# A nanobody against a helical face of a phage tail assembly chaperone

A phenylalanine lay at one end of the binding site on this phage tail assembly chaperone from Nitrosomonadaceae. Around it, helices presented a nonpolar patch with a polar rim.

Target: MTQPKLKITPNPTFQGEVPIGGHGEAEPLVLQITFRHMGKKAARAWLVGMEGSERPAADTLLEIVSGVQDESGVEIPASAAVFEELMDNYPQPFADIVTAWSDFLTGARQKN

Starting nanobody: EVQLVESGGGLVQAGGSLRLSCVASGINANVLLMAWYRQPPGNERDWVATIVSGLILYADSVKGRFTVSRDNAKNTLYLQMNSLEPEDTATYYCWDLARRIWGQGTLVTVSS

The predicted pose of the binder on its target:
Amino acid sequence: MTQPKLKITPNPTFQGEVPIGGHGEAEPLVLQITFRHMGKKAARAWLVGMEGSERPAADTLLEIVSGVQDESGVEIPASAAVFEELMDNYPQPFADIVTAWSDFLTGARQKN
Amino acid sequence: EVQLVESGGGLVQAGGSLRLSCVASGINANVLLMAWYRQPPGNERDWVATIVSGLILYADSVKGRFTVSRDNAKNTLYLQMNSLEPEDTATYYCWDLARRIWGQGTLVTVSS
Repeated sequence: MTQPKLKITPNPTFQGEVPIGGHGEAEPLVLQITFRHMGKKAARAWLVGMEGSERPAADTLLEIVSGVQDESGVEIPASAAVFEELMDNYPQPFADIVTAWSDFLTGARQKN
Repeated sequence: EVQLVESGGGLVQAGGSLRLSCVASGINANVLLMAWYRQPPGNERDWVATIVSGLILYADSVKGRFTVSRDNAKNTLYLQMNSLEPEDTATYYCWDLARRIWGQGTLVTVSS
């Protein structure tokens, strides 16, 4: 008798649409972001570990983001420099990305 | 520039309740990615809870007694503390994960 092996580990990445809010009433910059999957224990450790961190915010985004494309599918480098530029030019891209990540992990936002 | 101000601390007897508030103010202020920390007298700052969109995480020592909520329209984060114990005595701080800023703290003293 063959016992099925339970496969409870999801795919290592998932992708979703993330609108990056602009200043005032400007249209958002809509990105397709590939996120690294984390279980809830790992996500808890990641979120709790940011207190007092010397790691720049852009570098912490790279810990959960592995790929970025614009809404036309054109690759944008997932790099600290690009995230630093986003944070310089938009009001809250860190919050927009991390909120989307959390919503995708919990199922509150539809993955691609 | 965003500032965080905690309030609602005070003296309470063991078994009692308190509700803390953290108000974010300033240009582009929000309470989207927030955490509560506490620093007991003479001790290190300890993580209490984190809220990121629909993901709410609690330290084991407060689960079932503390509840985090927020009102985004008022840029206010709340910590409802029930069944307080003397070991909950601490200065409570809110922390903005994206901006890496702390509030000034509010003192909670739980007497036996």

All structures were predicted, and each effect came from comparing modelled interfaces, with nothing measured. Residues are numbered sequentially along each chain, without an antibody scheme.

The phenylalanine, target Phe94, met the nanobody's CDR1 and CDR3 loops, while CDR2 lay across target Leu47, Ser102 and Asp103. Each mutant was compared with the parent sequence, the best design up to that point.

## CDR2 and the polar rim

The first mutant changed leucine 32 to aspartate in CDR1, glycine 54 to threonine in CDR2 and arginine 99 to asparagine in CDR3. Its predicted hold on the target was firmer. The new side chains engaged little: Asp32 grazed target Thr99, Thr54 brushed target Asp103, Thr106 and Ala108, and position 99 still had no steady partner. Elsewhere, binder Asn28 gained contact with target Gln92, and binder Val52 with target Thr99. No single mutation could be credited, and all three entered the parent sequence.

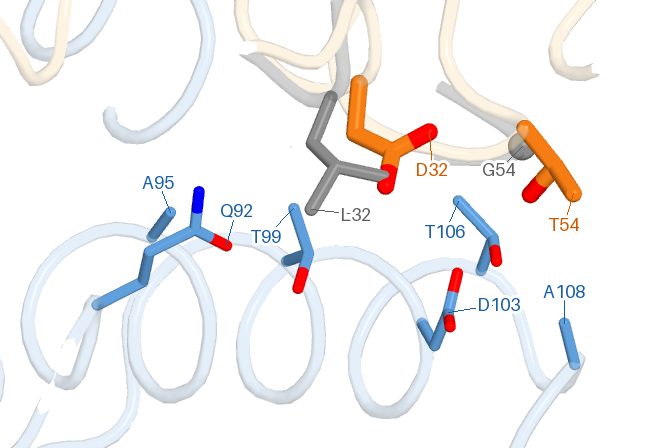
Leucine 32 to aspartate and glycine 54 to threonine near target Gln92, Thr99, Asp103 and Thr106, with old side chains gray, new ones orange and target residues blue. In every panel, a dashed line is a polar contact in that particular model; the text goes by what most predictions agree on, which may be fewer bonds.

Changing valine 52 to leucine and threonine 54 to alanine was a step backward in predicted binding. Leu52 still met target Leu47 and Val98 but lost valine's packing on Thr99 and Ser102, while Ala54 only skimmed the rim. More distant contacts, including binder Leu33 with target Phe94, disappeared. The longer leucine may have shifted the nanobody, although the alanine could have contributed. The pair was dropped.

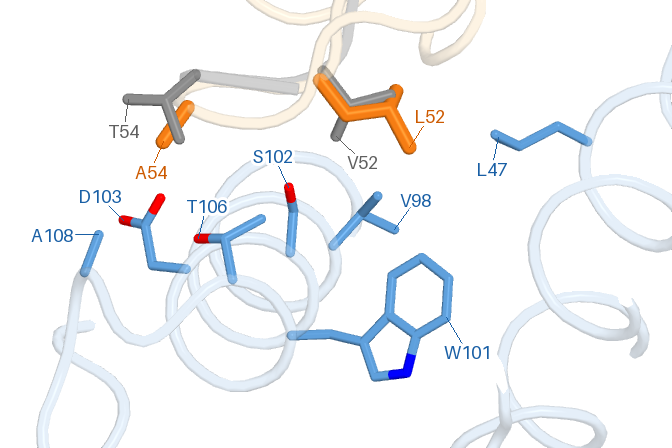
Valine 52 to leucine and threonine 54 to alanine beside target Leu47, Val98, Ser102 and Asp103.

## CDR1 and CDR3 around target Phe94 and Met50

In the model, leucine 97 to phenylalanine in CDR3 left the interface about as strong as before. The ring rested on target Met50 as the leucine had, though binder Trp95 lost contact with target Glu51. Flexible methionine can accommodate differently shaped nonpolar partners, which may explain the tolerance. The parent kept leucine.

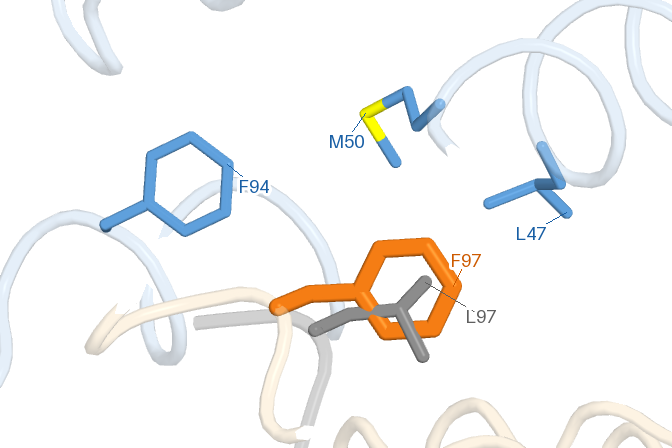
Leucine 97 to phenylalanine among target Leu47, Met50 and Phe94.

With aspartate 32 to glutamate and leucine 33 to alanine, the modelled grip was far looser, and the mutant was discarded. Glu32 grazed target Thr99 just as aspartate had. Leu33, however, had nestled against target Phe94, Ala95 and Val98, and alanine kept none of that packing. Binder Val52 also slipped off target Leu47 and Thr99. Uncovering the nonpolar patch was the likelier cause, though it was not tested separately.

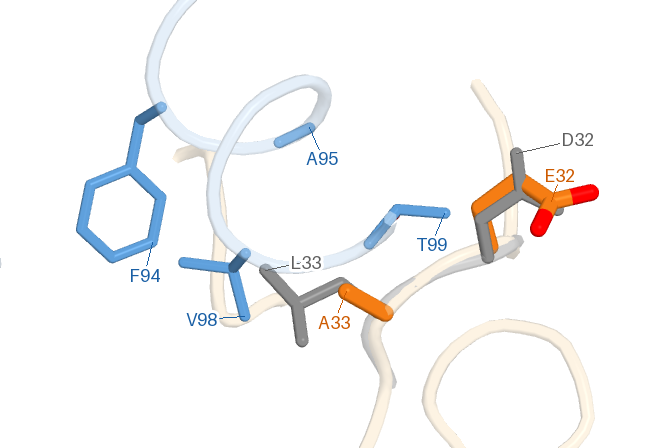
Leucine 33 to alanine and aspartate 32 to glutamate facing target Phe94, Ala95, Val98 and Thr99.

Asparagine 28 to phenylalanine in CDR1, with leucine 97 to tyrosine, brought neither gain nor loss in predicted binding. Phe28 preserved the contacts with target Gln92 and added packing on Pro91. Tyr97 stayed on target Met50 and formed a hydrogen bond to the backbone of target Leu47. The extra contacts did not explain the flat result, and neither mutation was kept.

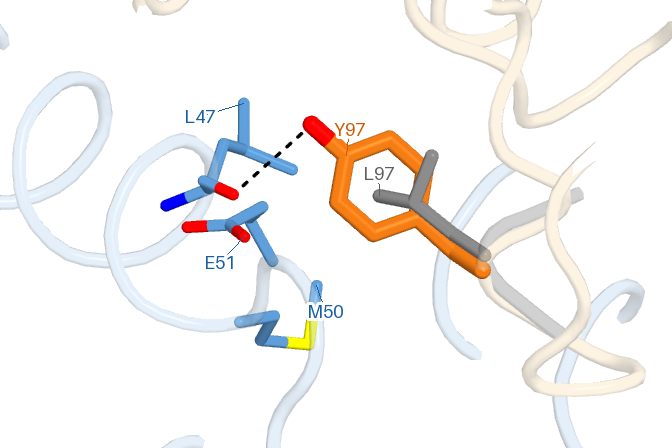
Leucine 97 to tyrosine beside target Leu47, Met50 and Glu51.

Alanine 29 to tyrosine left the computed interface strength essentially unchanged. Both side chains only brushed target Gln92, and neighbouring binder Asn28 lost its packing there. The ring apparently found little to cover at this edge, so alanine stayed.

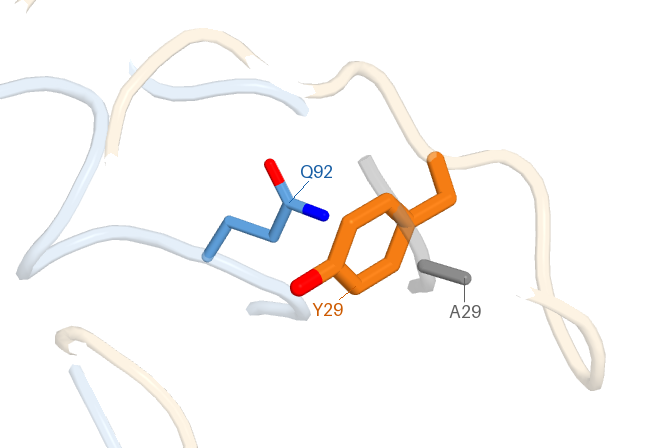
Alanine 29 to tyrosine near target Gln92.

Leucine 33 to lysine together with leucine 97 to proline gave a much weaker predicted hold and was set aside. No reliable pose emerged, so the new contacts were unknown. Lysine would bring a charge to the patch around target Phe94, while proline would constrain CDR3 and remove the leucine lying on target Met50. Either could have been responsible.

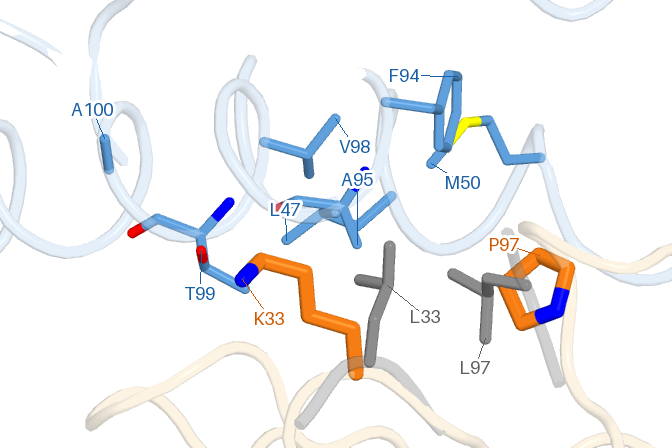
Leucine 33 to lysine and leucine 97 to proline, overlaid on the parent's pose near target Met50, Phe94 and Val98.

## CDR2 over target Leu47

Asparagine 28 to glycine with valine 52 to alanine improved predicted binding, and this mutant became the parent sequence. Gly28 gave up the hold on target Gln92. Ala52 shed valine's packing on target Val98, Thr99 and Ser102, but kept Leu47 and its backbone hydrogen bond to Ser102. Meanwhile, binder Thr54 gained hydrogen bonds to target Asp103 and Thr106. The smaller residue may have let CDR2 settle against the helix, although this mutant could not separate its effect from the glycine's.

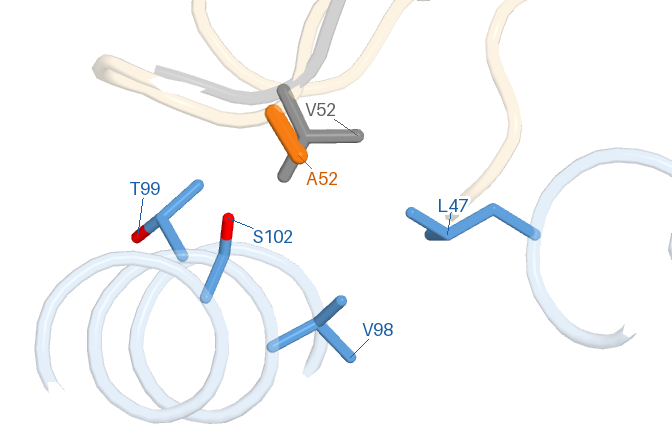
Valine 52 to alanine against target Leu47, Val98, Thr99 and Ser102.

Leucine 57 to phenylalanine in CDR2 strengthened the modelled interface and was carried forward. In the parent, the leucine packed on target Arg44, whereas the ring also reached target Leu47. A broad aromatic face plausibly suited both the arginine's long side chain and the leucine. Binder Thr54 and Leu55 gained contacts with target Thr106 and Ser102, respectively, although hydrogen bonds from binder Tyr58 and Arg100 to target Arg44 and Thr60 were lost.

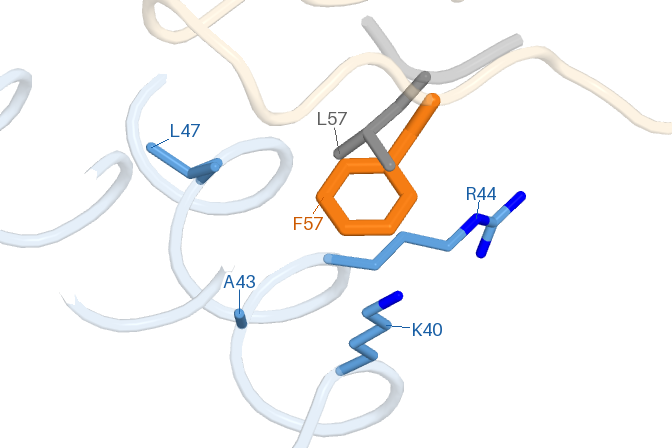
Leucine 57 to phenylalanine beside target Lys40, Ala43, Arg44 and Leu47.

## The helix bearing target Asp103 and its surroundings

The next mutant combined asparagine 30 to isoleucine, serine 53 to tyrosine and alanine 98 to proline, one in each CDR. Its expected hold was far looser, with no dependable pose, and it was dropped. Asn30 had been peripheral, but Ser53 had packed on target Thr99 and hydrogen-bonded to Asp103, and binder Ala98 had touched target Phe94. Tyrosine may have been too bulky for the serine's place, or proline may have distorted CDR3.

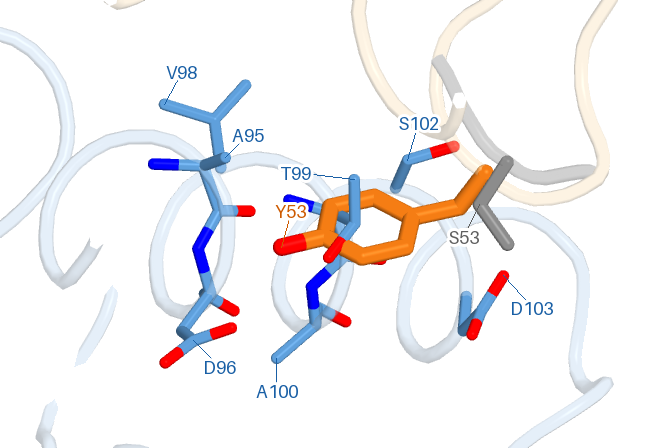
Serine 53 to tyrosine, overlaid on the parent's pose near target Thr99, Ser102 and Asp103.

Isoleucine 27 to tyrosine, asparagine 30 to glutamate and serine 53 to isoleucine together were a large setback for predicted binding. The mutant could not be placed with confidence and was not kept. The original CDR1 residues had only skimmed the target, Ile27 at His23 and Pro91, and Asn30 at Gln92 and Ala95. Suspicion therefore fell on position 53, where isoleucine had no hydroxyl to offer target Asp103.

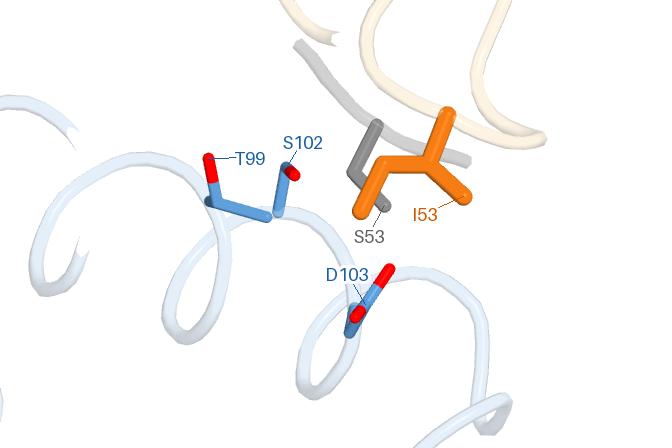
Serine 53 to isoleucine by target Thr99, Ser102 and Asp103.

Serine 53 to valine, leucine 55 to glutamate and arginine 100 to asparagine greatly weakened the computed interface, leaving no trustworthy pose. Besides removing the serine hydroxyl, they put a charge where binder Leu55 had covered target Ser102 and Thr106. They also shortened the CDR3 side chain that had hydrogen-bonded to the backbone of target Arg55. Blame could not be apportioned, and the parent stood.

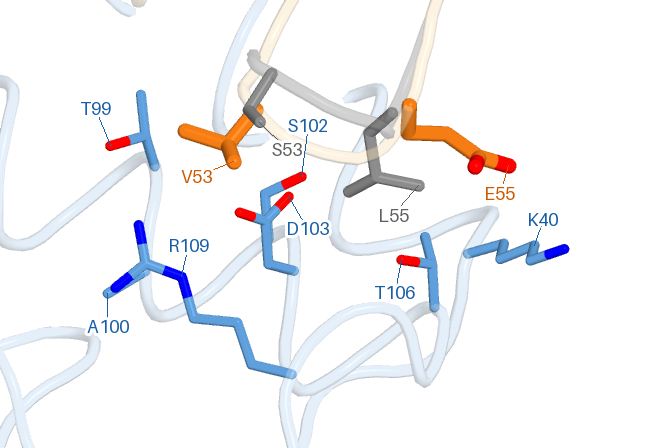
Leucine 55 to glutamate and serine 53 to valine, overlaid on the parent's pose near target Thr99, Ser102, Asp103 and Thr106.

With leucine 55 to methionine, the predicted hold was neither firmer nor looser. Methionine kept the leucine's contacts with target Ser102 and Thr106 and extended to Ala43 and Trp101. Either nonpolar side chain apparently covered this spot adequately, and leucine was retained.

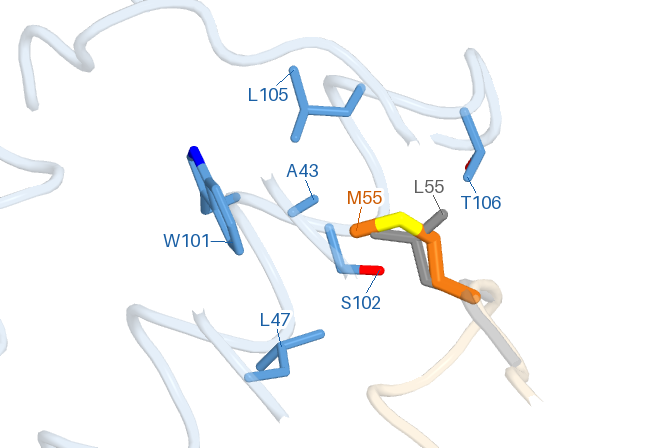
Leucine 55 to methionine among target Ala43, Trp101, Ser102 and Thr106.

Serine 53 to aspartate with threonine 54 to aspartate was a major step backward in modelled binding and was discarded. Both original residues had hydrogen-bonded to target Asp103. No reliable pose was found, but negative side chains beside that carboxylate would probably repel it, and they would lack the hydroxyls that could donate to it.

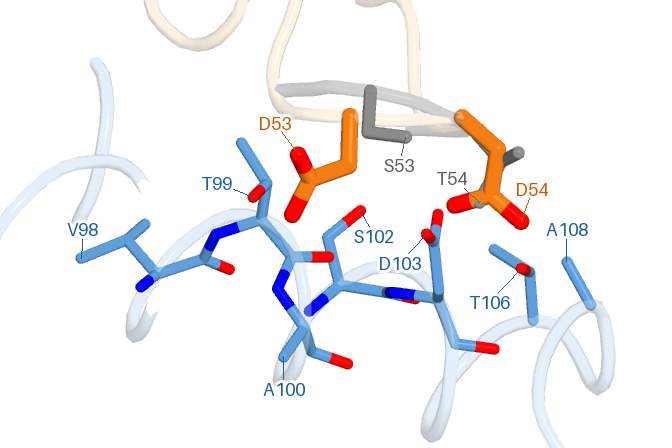
Threonine 54 and serine 53 to aspartate, overlaid on the parent's pose near target Thr99, Asp103 and Thr106.

## The nonpolar patch and its border

Leucine 33 to methionine, leucine 55 to glutamine and arginine 100 to threonine sharply weakened the predicted interface. No convincing pose remained, and the mutant was dropped. Methionine, though nonpolar, might have fitted target Phe94 and Val98 less well. Glutamine made the partner of target Thr106 polar, and threonine was probably too short to reach target Arg55. These effects could not be disentangled.

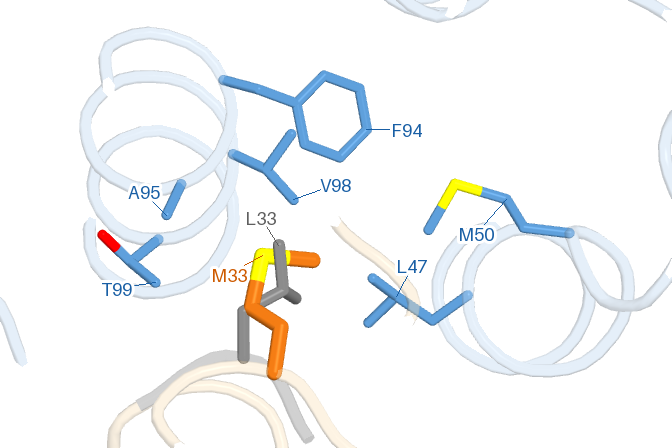
Leucine 33 to methionine near target Phe94, Ala95 and Val98.

Returning alanine 52 to valine made the predicted hold far looser, so alanine stayed. Valine packed on target Leu47 and Ser102 but lost the backbone hydrogen bond to Ser102. Binder Thr54 lost its bonds to target Asp103, and binder Leu33 came off target Ala95, while binder Asn30 regained a bond to target Gln92. This lone mutation showed that alanine mattered in this parent, presumably because extra bulk displaced CDR2, as the leucine mutant had also suggested.

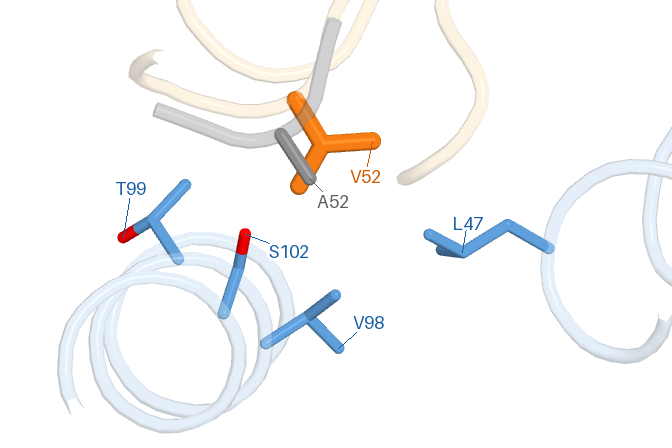
Alanine 52 to valine against target Leu47, Val98, Thr99 and Ser102.

## The whole interface

The best design was the mutant that introduced Phe57, which also carried Gly28, Asp32, Ala52, Thr54 and Asn99. It had a confidently modelled interface and was predicted to bind far better than the starting nanobody.

Final nanobody: EVQLVESGGGLVQAGGSLRLSCVASGIGANVDLMAWYRQPPGNERDWVATIASTLIFYADSVKGRFTVSRDNAKNTLYLQMNSLEPEDTATYYCWDLANRIWGQGTLVTVSS

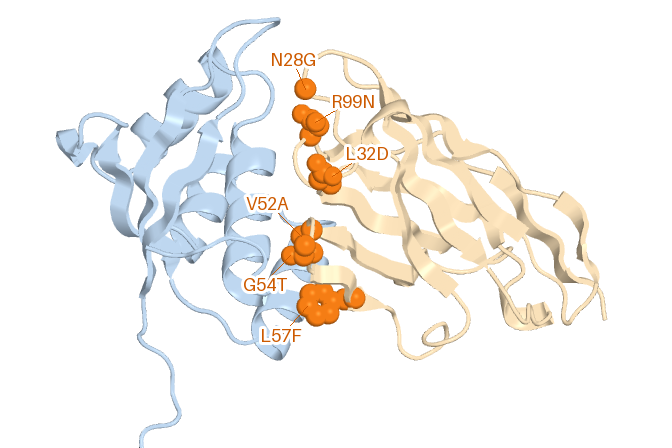
The final complex, with the target pale blue, the binder pale orange and side chains that differ from the start as orange spheres.

The predictions favored nonpolar cover for the target's central patch: binder Leu33 on Phe94, Ala95 and Val98, an aromatic ring at binder position 57 over Arg44 and Leu47, and a leucine or aromatic residue at binder position 97 on Met50. Leucine and methionine served about equally at binder position 55. Throughout the successive parents, the starting framework residues were retained, and in the final model binder Trp47 lay on target Arg44 and Val48, and binder Tyr37 on target Glu51.

At the rim, the models favored a small alanine at binder position 52, with Ser53 and Thr54 offering hydroxyls to target Asp103. They argued against bulk at 52 and acidic residues facing Asp103. Every mutant that replaced binder Leu33, Ser53 or Arg100 fared far worse, though always alongside other mutations, so these are best left in place. Larger side chains at binder positions 28 and 29 brought no predicted benefit.